# Shaping a nanobody against a site-specific integrase

The starting design is a nanobody (VHH) that rests all three of its binding loops, CDR1 to CDR3, against a site-specific integrase from Gammaproteobacteria. The target sequence may represent just one domain.

Target: MSKSPFIESIRNVLRTKRYSLKTEKAYLYWVRKFIYFHQKRHPAQLREAAIEQFLTHLAVEAKVSPLTQNQALCALIFMYRHVLNVELEHMQFQFAKTPK

Starting nanobody: QVQLQESGGGLVQAGGSLRLSCAASGTSFGFVVTGWYRQAPGKEREFVATIVSAGNTNYADSVKGRFTISRDNAKNTVYLQMNSLKPEDTAVYYCAVNVDVLGDWAYWGQGTQVTVSS

Co-folded model of the target and the binder:
């Protein structure tokens, strides 16, 4: 159990919606990475541009696979939509390239 | 420094209502999770309700359906509407906030007394 009330609120929503433990671990991993990427700013203070910057970083600098980048996107959409009650507009970011 | 000030407590008859407020002041910004806890004499502090920003809420089973937590982000204030009060709700009520989104509760208020008479 995390000491962070915010992380626990996300975990609670995931469990209420009956997400698997594997998905829970993956989503919380990406939420934490996103928070650290933005120097521990609270996600409620961030919007589409912050998500776009993080996803572009994953594609260009971390060079993750498209499946990995999509997992990160899904985690962040989940957090904003279901935990923060924020409707996100269409986003534009650099897509990850398929590894050879 | 962040300071939290609770208000709205008092004496009320069973079945009555009270609305508690928790106002934050100081240099704090960026807290998202605000919670209410309560402590009756001789008992441990217990969870009452939390709110994530102005979104998802969570309640202790003992208060579900009777209490409503809400937040006004523009005023940096959180409310606890308490309806259908029972003598068992008598306690000092504390608000709390976390500042580090990945950390524990960072600041607690001084508390406001709620007394529910039968």
């Amino acid at each position: 159990m995390s000491k962070s009330p915010f992380i626990e609120s996300i975990r609670n929503v995931l469990r209420t919606k009956r997400y698997s433990l594997k998905t829970e671990k993956a989503y919380l991993y990406w939420v934490r990475k996103f928070i650290y990427f933005h120097q521990k700013r609270h996600p409620a203070q961030l919007r589409e541009a912050a998500i776009e910057q993080f996803l572009t970083h994953l594609a260009v600098e971390a060079k993750v696979s498209p499946l990995t980048q999509n997992q990160a996107l899904c985690a962040l959409i989940f957090m904003y939509r279901h935990v923060l009650n924020v409707e996100l507009e269409h986003m534009q970011f650099q897509f990850a390239k398929t590894p050879k | 420094q962040v300071q939290l000030q609770e208000s709205g407590g008092g004496l009320v008859q069973a079945g009555g209502s009270l609305r508690l407020s928790c106002a934050a002041s100081g240099t704090s910004f960026g807290f998202v999770v605000t919670g209410w806890y309560r402590q009756a004499p001789g008992k441990e502090r217990e969870f009452v309700a939390t709110i994530v920003s102005a979104g998802n809420t969570n309640y202790a089973d003992s208060v579900k359906g009777r209490f409503t937590i809400s937040r006004d982000n523009a005023k940096n204030t959180v409310y606890l509407q308490m309806n259908s009060l029972k003598p068992e709700d008598t306690a000092v009520y504390y608000c709390a906030v976390n500042v580090d989104v990945l950390g524990d509760w960072a600041y607690w208020g001084q508390g406001t007394q709620v007394t529910v008479s039968s």

All structures and binding effects described here are computed, not measured. Numbering is sequential along each chain and follows no antibody scheme.

In CDR3, Val101 hydrogen-bonds through its backbone to target Ser4 and touches target Phe6, Ile35 and His42, while Leu102 lies against target Ile7, Ile35 and Tyr36. Binder Asp100 forms a salt bridge with target Lys40, and binder Asp104 meets target Lys3. The nanobody's Val33, Asn98 and Trp105 gather around target Pro5, and its Val32, Val33 and Val52 around target Phe6.

Each design makes one nanobody mutation in the incumbent, the best design so far.

## CDR3 and CDR1

What happens on changing aspartate 104 to glutamine?

Prediction: The design scores below the incumbent. Binder Asp104 sits against target Lys3, and the neutral amide may forfeit an attraction to that positive side chain. The mutant has no reliable pose to confirm this.

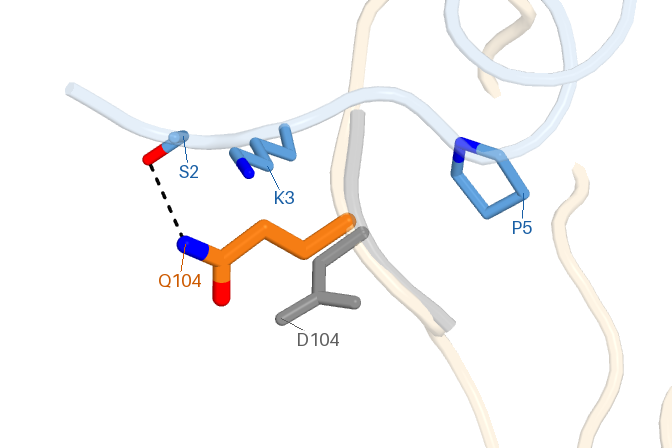
Aspartate 104 to glutamine near target Ser2, Lys3 and Pro5, with the old side chain gray, the new one orange and target residues blue. Dashes in these pictures mark polar contacts in a single prediction; the text follows the consensus of the predictions, so the two can differ.

How does phenylalanine 29 to valine, in CDR1, fare?

Prediction: Predicted affinity falls sharply. Binder Phe29 has no lasting contact with the target and the mutant cannot be placed with confidence, so contacts do not explain the loss. The ring may support the loop's shape.

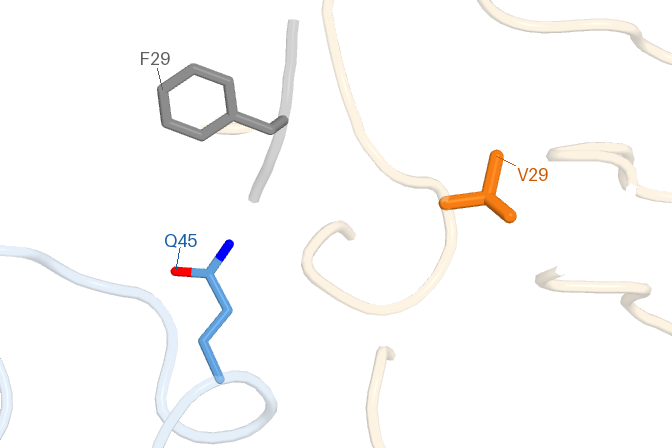
Phenylalanine 29 to valine, overlaid on the earlier pose, with target Gln45.

## CDR2 and its neighboring loops

What does valine 52 to serine do in CDR2?

Prediction: It is predicted to diminish binding greatly. Binder Val52 leans on target Phe6, and a small hydroxyl side chain is probably a poor partner for that hydrophobic ring. The mutant's placement is uncertain.

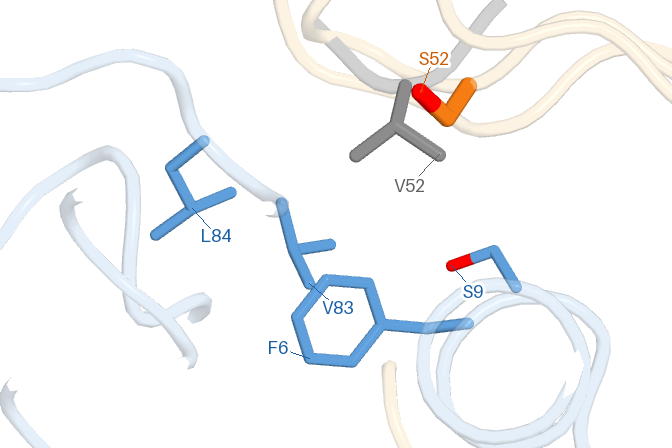
Valine 52 to serine, with target Phe6, Ser9, Val83 and Leu84.

What about asparagine 56 to aspartate, in the same loop?

Prediction: This design scores below the incumbent, still the starting nanobody. Binder Asn56 only grazes target Val13, His82, Val83 and Asn85, and no dependable pose emerges for the mutant. Aspartate keeps the shape but cannot donate a side-chain hydrogen bond, which may matter here.

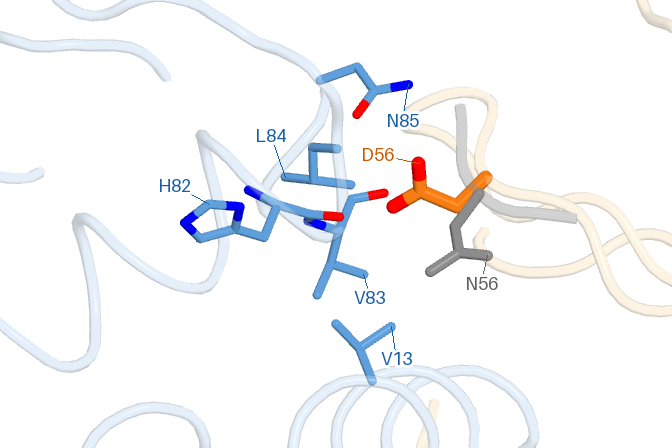
Asparagine 56 to aspartate, overlaid on the earlier pose, with target Val13 and His82 through Asn85.

What follows from glycine 55 to arginine?

Prediction: Predicted affinity rises, and this design becomes the incumbent. Binder Gly55 has no steady partner, whereas Arg55 reaches target Asn85. Binder Ser53 also gains a hydrogen bond to that asparagine, so CDR2 appears to find a foothold on a target loop.

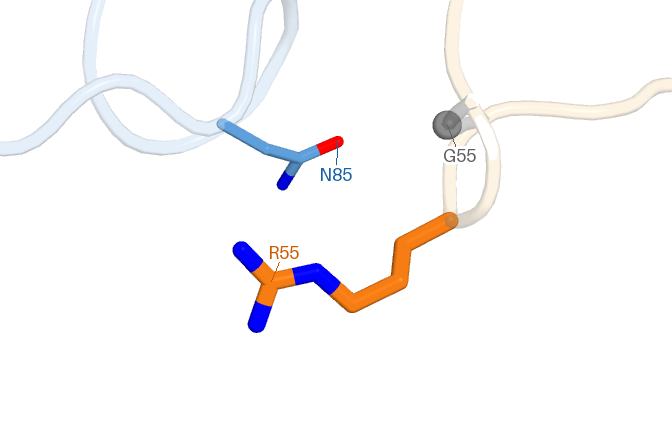
Glycine 55 to arginine beside target Asn85, with the old binder overlaid on the new pose.

Does valine 32 to alanine, in CDR1, make a difference?

Prediction: The design scores about level with the incumbent, and valine stays. With Arg55 present, neither side chain at 32 holds a steady target contact, which may explain the tolerance. Elsewhere, binder Leu102 picks up target Lys40 while binder Val52 leaves target Phe6.

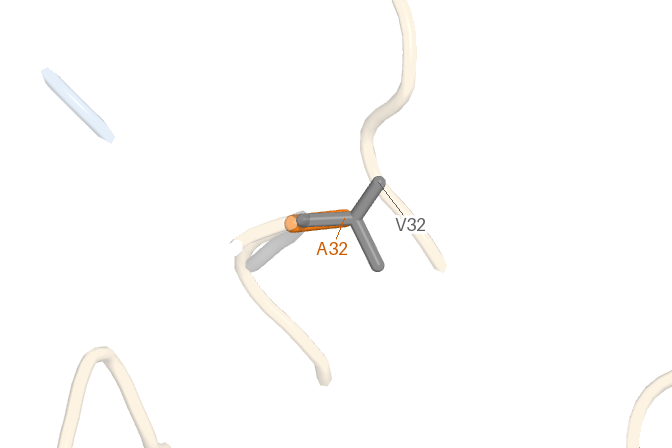
Valine 32 to alanine, with no target residue near enough to draw.

How does aspartate 104 to alanine, in CDR3, compare?

Prediction: Predicted affinity falls. Where the aspartate rests on target Lys3, alanine merely brushes target Ser2, Lys3 and Pro5. Like glutamine, it removes a negative charge beside the lysine, a plausible shared cause.

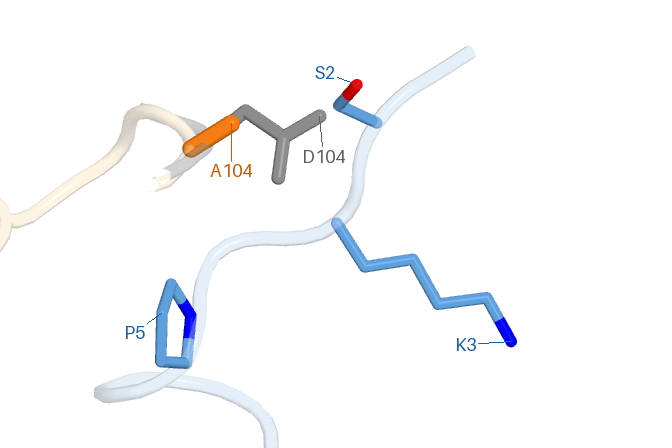
Aspartate 104 to alanine, with target Ser2, Lys3 and Pro5.

What is the effect of serine 53 to aspartate?

Prediction: Predicted affinity is essentially unchanged, and the incumbent stands. The hydrogen bond to target Asn85 disappears and the nanobody shifts, leaving Asp53 just within reach of target Gln45. Binder Val33 loses target Pro5 and Phe6, binder Val52 trades target Phe6 for His42 and Gln45, and binder Asn56 meets target Ala44. These gains may offset the losses.

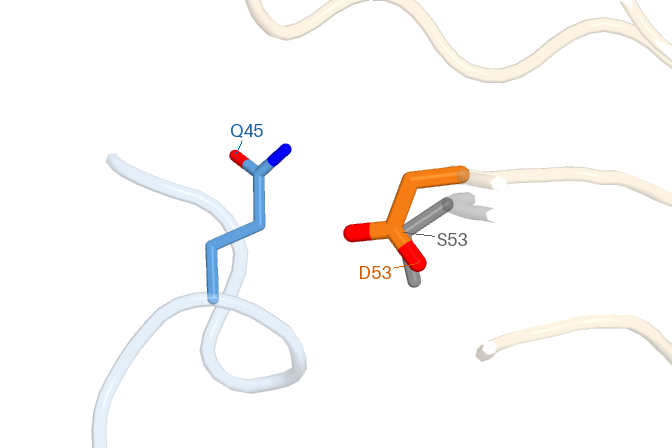
Serine 53 to aspartate near target Gln45, with the old binder overlaid on the new pose.

And serine 53 to threonine?

Prediction: This mutation is predicted to boost binding and joins Arg55 in the incumbent. Threonine keeps the hydrogen bond to target Asn85 and adds contact with target Leu84, although binder Val52 slips off target Phe6. The extra methyl group likely supplies hydrophobic packing at no cost to the polar interaction.

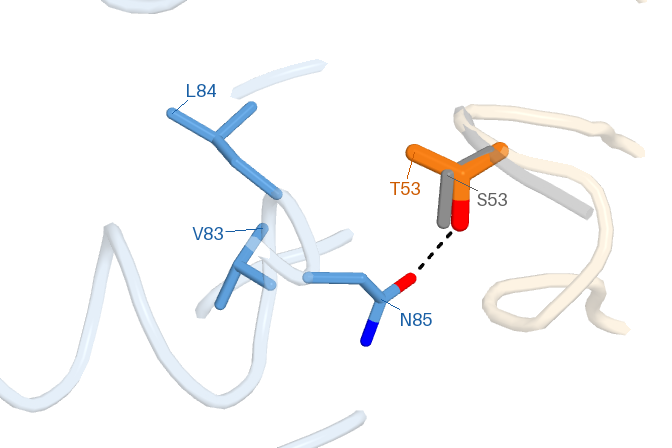
Serine 53 to threonine, with target Val83, Leu84 and Asn85.

## CDR3 against the target's helices and N-terminus

What comes of leucine 102 to tyrosine?

Prediction: The design scores far below the incumbent. Leucine fits among target Ile7, Ile35 and Tyr36. Tyrosine retains only Ile35 of these, while touching target Arg32 and hydrogen-bonding to its backbone. The salt bridge from binder Asp100 to target Lys40 also breaks. The new bond apparently cannot repay what the larger ring disturbs.

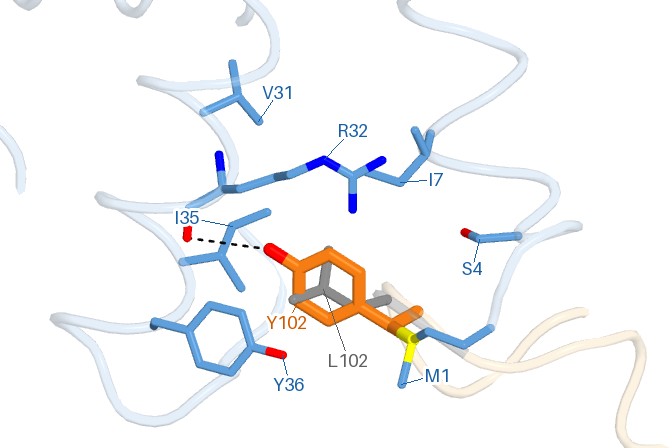
Leucine 102 to tyrosine, with target residues including Ile7, Arg32, Ile35 and Tyr36.

How does aspartate 104 to tyrosine fare?

Prediction: Predicted affinity falls steeply. Tyrosine still lies against target Lys3, and binder Val52 even regains target Phe6. Touching the lysine therefore seems insufficient, which again suggests that the charge matters.

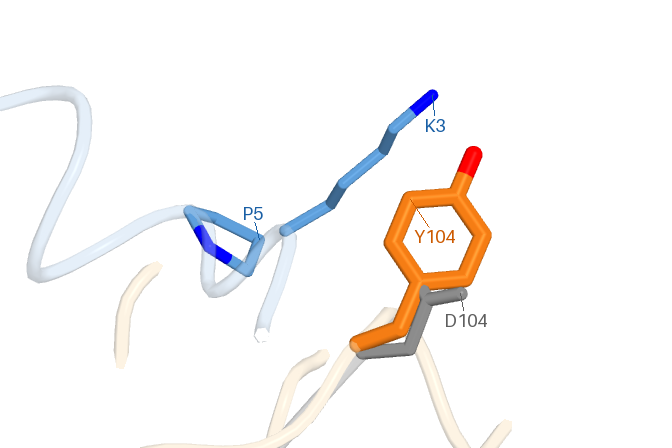
Aspartate 104 to tyrosine, with target Lys3 and Pro5.

What about aspartate 104 to leucine?

Prediction: It scores far below the incumbent. No trustworthy pose replaces the one with aspartate against target Lys3. Leucine branches much as aspartate does, but its hydrocarbon tip offers a positive charge no partner.

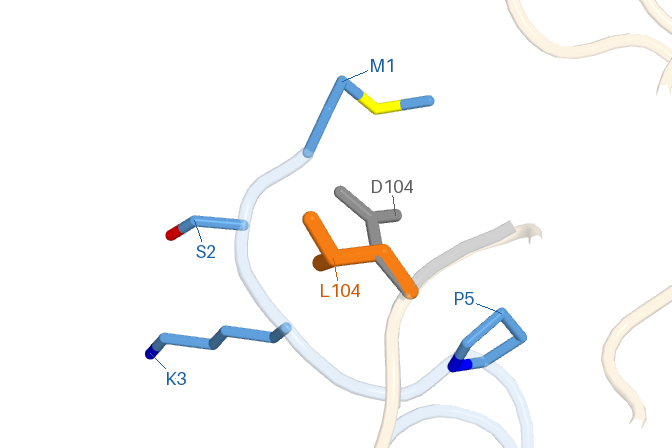
Aspartate 104 to leucine, with target Met1, Ser2, Lys3 and Pro5.

What does valine 101 to threonine do?

Prediction: It is predicted to diminish binding. Both residues make the backbone hydrogen bond to target Ser4 and touch target Phe6 and Ile35, and binder Val52 returns to target Phe6, so the contacts reveal no loss. Burying a hydroxyl against hydrophobic side chains may be the cost.

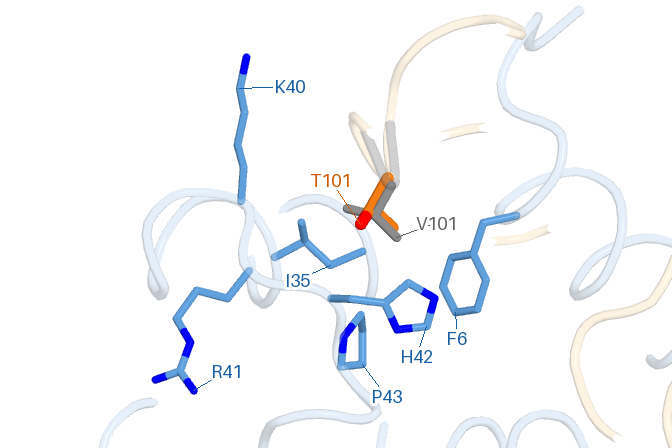
Valine 101 to threonine, with target Phe6, Ile35 and Lys40 through Pro43.

What happens with asparagine 98 to glutamine?

Prediction: The design scores above the incumbent, so Gln98 is carried forward with Thr53 and Arg55. It keeps the contact with target Pro5 and adds hydrogen bonds to target Ser4 and the backbone of target Phe6. One more methylene probably brings the amide within reach of both. Binder Val52 also settles back onto target Phe6.

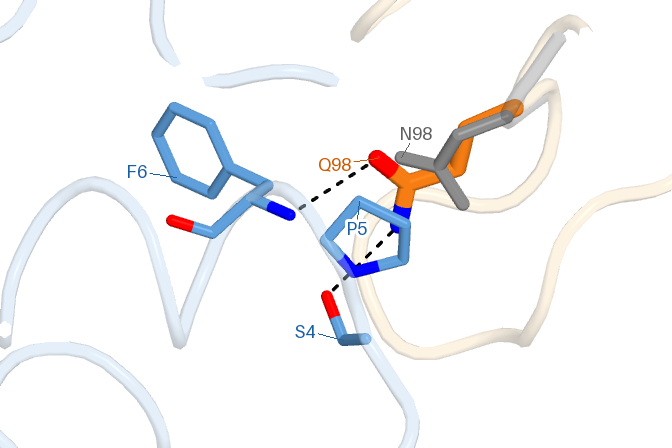
Asparagine 98 to glutamine, with target Ser4, Pro5 and Phe6.

## CDR2 and the patch around target Phe6

How does asparagine 56 to histidine compare?

Prediction: Predicted affinity falls by a wide margin. In the incumbent, binder Asn56 hydrogen-bonds to the backbone of target Val83. Histidine rests on target Val13 instead, and binder Thr53 loses its bond to target Asn85. Together with the aspartate result, this suggests a need for a compact, neutral hydrogen-bond donor.

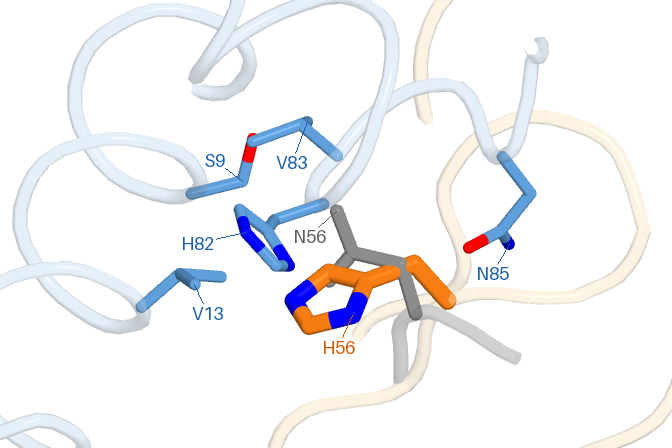
Asparagine 56 to histidine, with target residues including Val13, Val83 and Asn85.

What is the effect of valine 101 to leucine, in CDR3?

Prediction: This design scores below the incumbent. Leucine preserves the interactions with target Ser4, Phe6 and Ile35 and extends to target His42 and Pro43, but binder Leu102 loses touch with target Lys40. Extra bulk may unsettle that neighbor. Given the threonine result, the site seems to favor both valine's size and its nonpolar character.

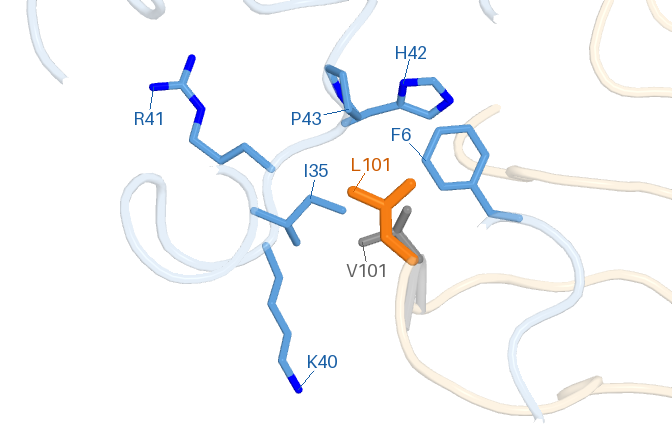
Valine 101 to leucine, with target Phe6, Ile35 and Lys40 through Pro43.

What follows from asparagine 58 to phenylalanine, in CDR2?

Prediction: Predicted affinity holds about steady, and the mutation is not kept. Asparagine skims target Asn12, while phenylalanine sits more fully against it. A hydrophobic ring may gain little from so polar a partner.

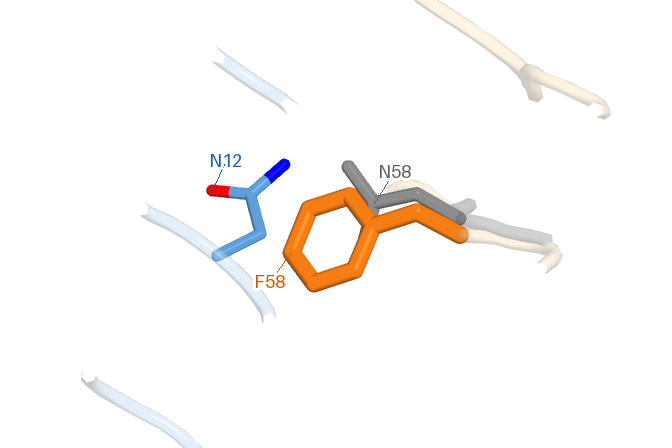
Asparagine 58 to phenylalanine, with target Asn12.

How does valine 52 to arginine fare?

Prediction: It is predicted to diminish binding severely. Valine lies against target Phe6, whereas the mutant finds no convincing pose. A long, charged side chain probably suits this hydrophobic spot no better than small, polar serine does.

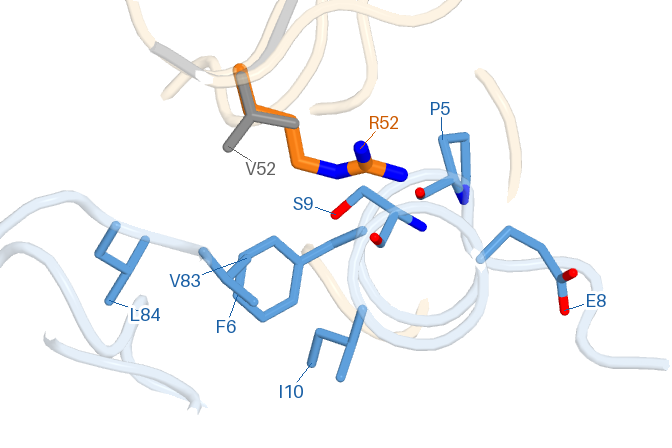
Valine 52 to arginine, overlaid on the earlier pose, with target residues including Phe6, Ser9, Val83 and Leu84.

## The whole interface

The best design combines serine 53 to threonine, glycine 55 to arginine and asparagine 98 to glutamine. It scores far above the start, and its interface is predicted with confidence.

Final nanobody: QVQLQESGGGLVQAGGSLRLSCAASGTSFGFVVTGWYRQAPGKEREFVATIVTARNTNYADSVKGRFTISRDNAKNTVYLQMNSLKPEDTAVYYCAVQVDVLGDWAYWGQGTQVTVSS

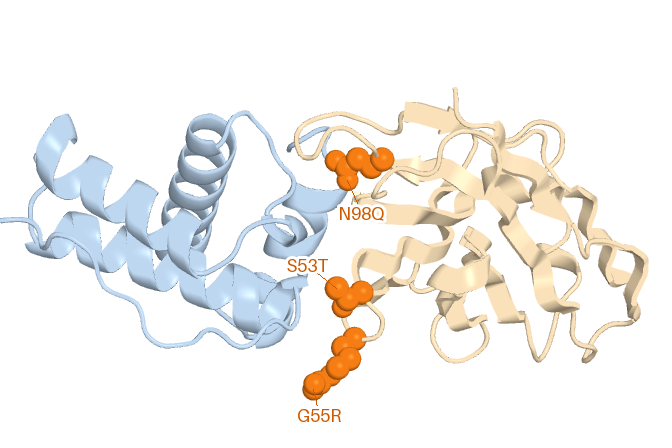
The final complex, with the target pale blue, the binder pale orange and the side chains that differ from the start as orange spheres.

The predictions favor a compact hydrophobic center. Binder Val33, Val52, Val101, Leu102 and Trp105 cover target Pro5, Phe6, Ile7, Ile35 and Tyr36. Among the residues tried, valine does best at 52 and 101, and leucine at 102.

Around that center, they favor polar groups of suitable reach. Binder Gln98 bonds to target Ser4 and the Phe6 backbone, while binder Thr53 and Asn56 hold the target's Val83 to Asn85 stretch. Arginine is preferred over glycine at 55, although its contact with target Asn85 is not among the final design's steady ones. Binder Asp100 and Asp104 face target Lys40 and Lys3, and every uncharged replacement tried at 104 lowers predicted affinity.

Binder positions 32 and 58 tolerate the mutations tried without benefiting. The predictions argue against polar side chains at 52 or 101, extra bulk at 101 or 102, losing the amide at 56 or the charge at 104, and shrinking binder Phe29, even though it makes no steady contact with the target.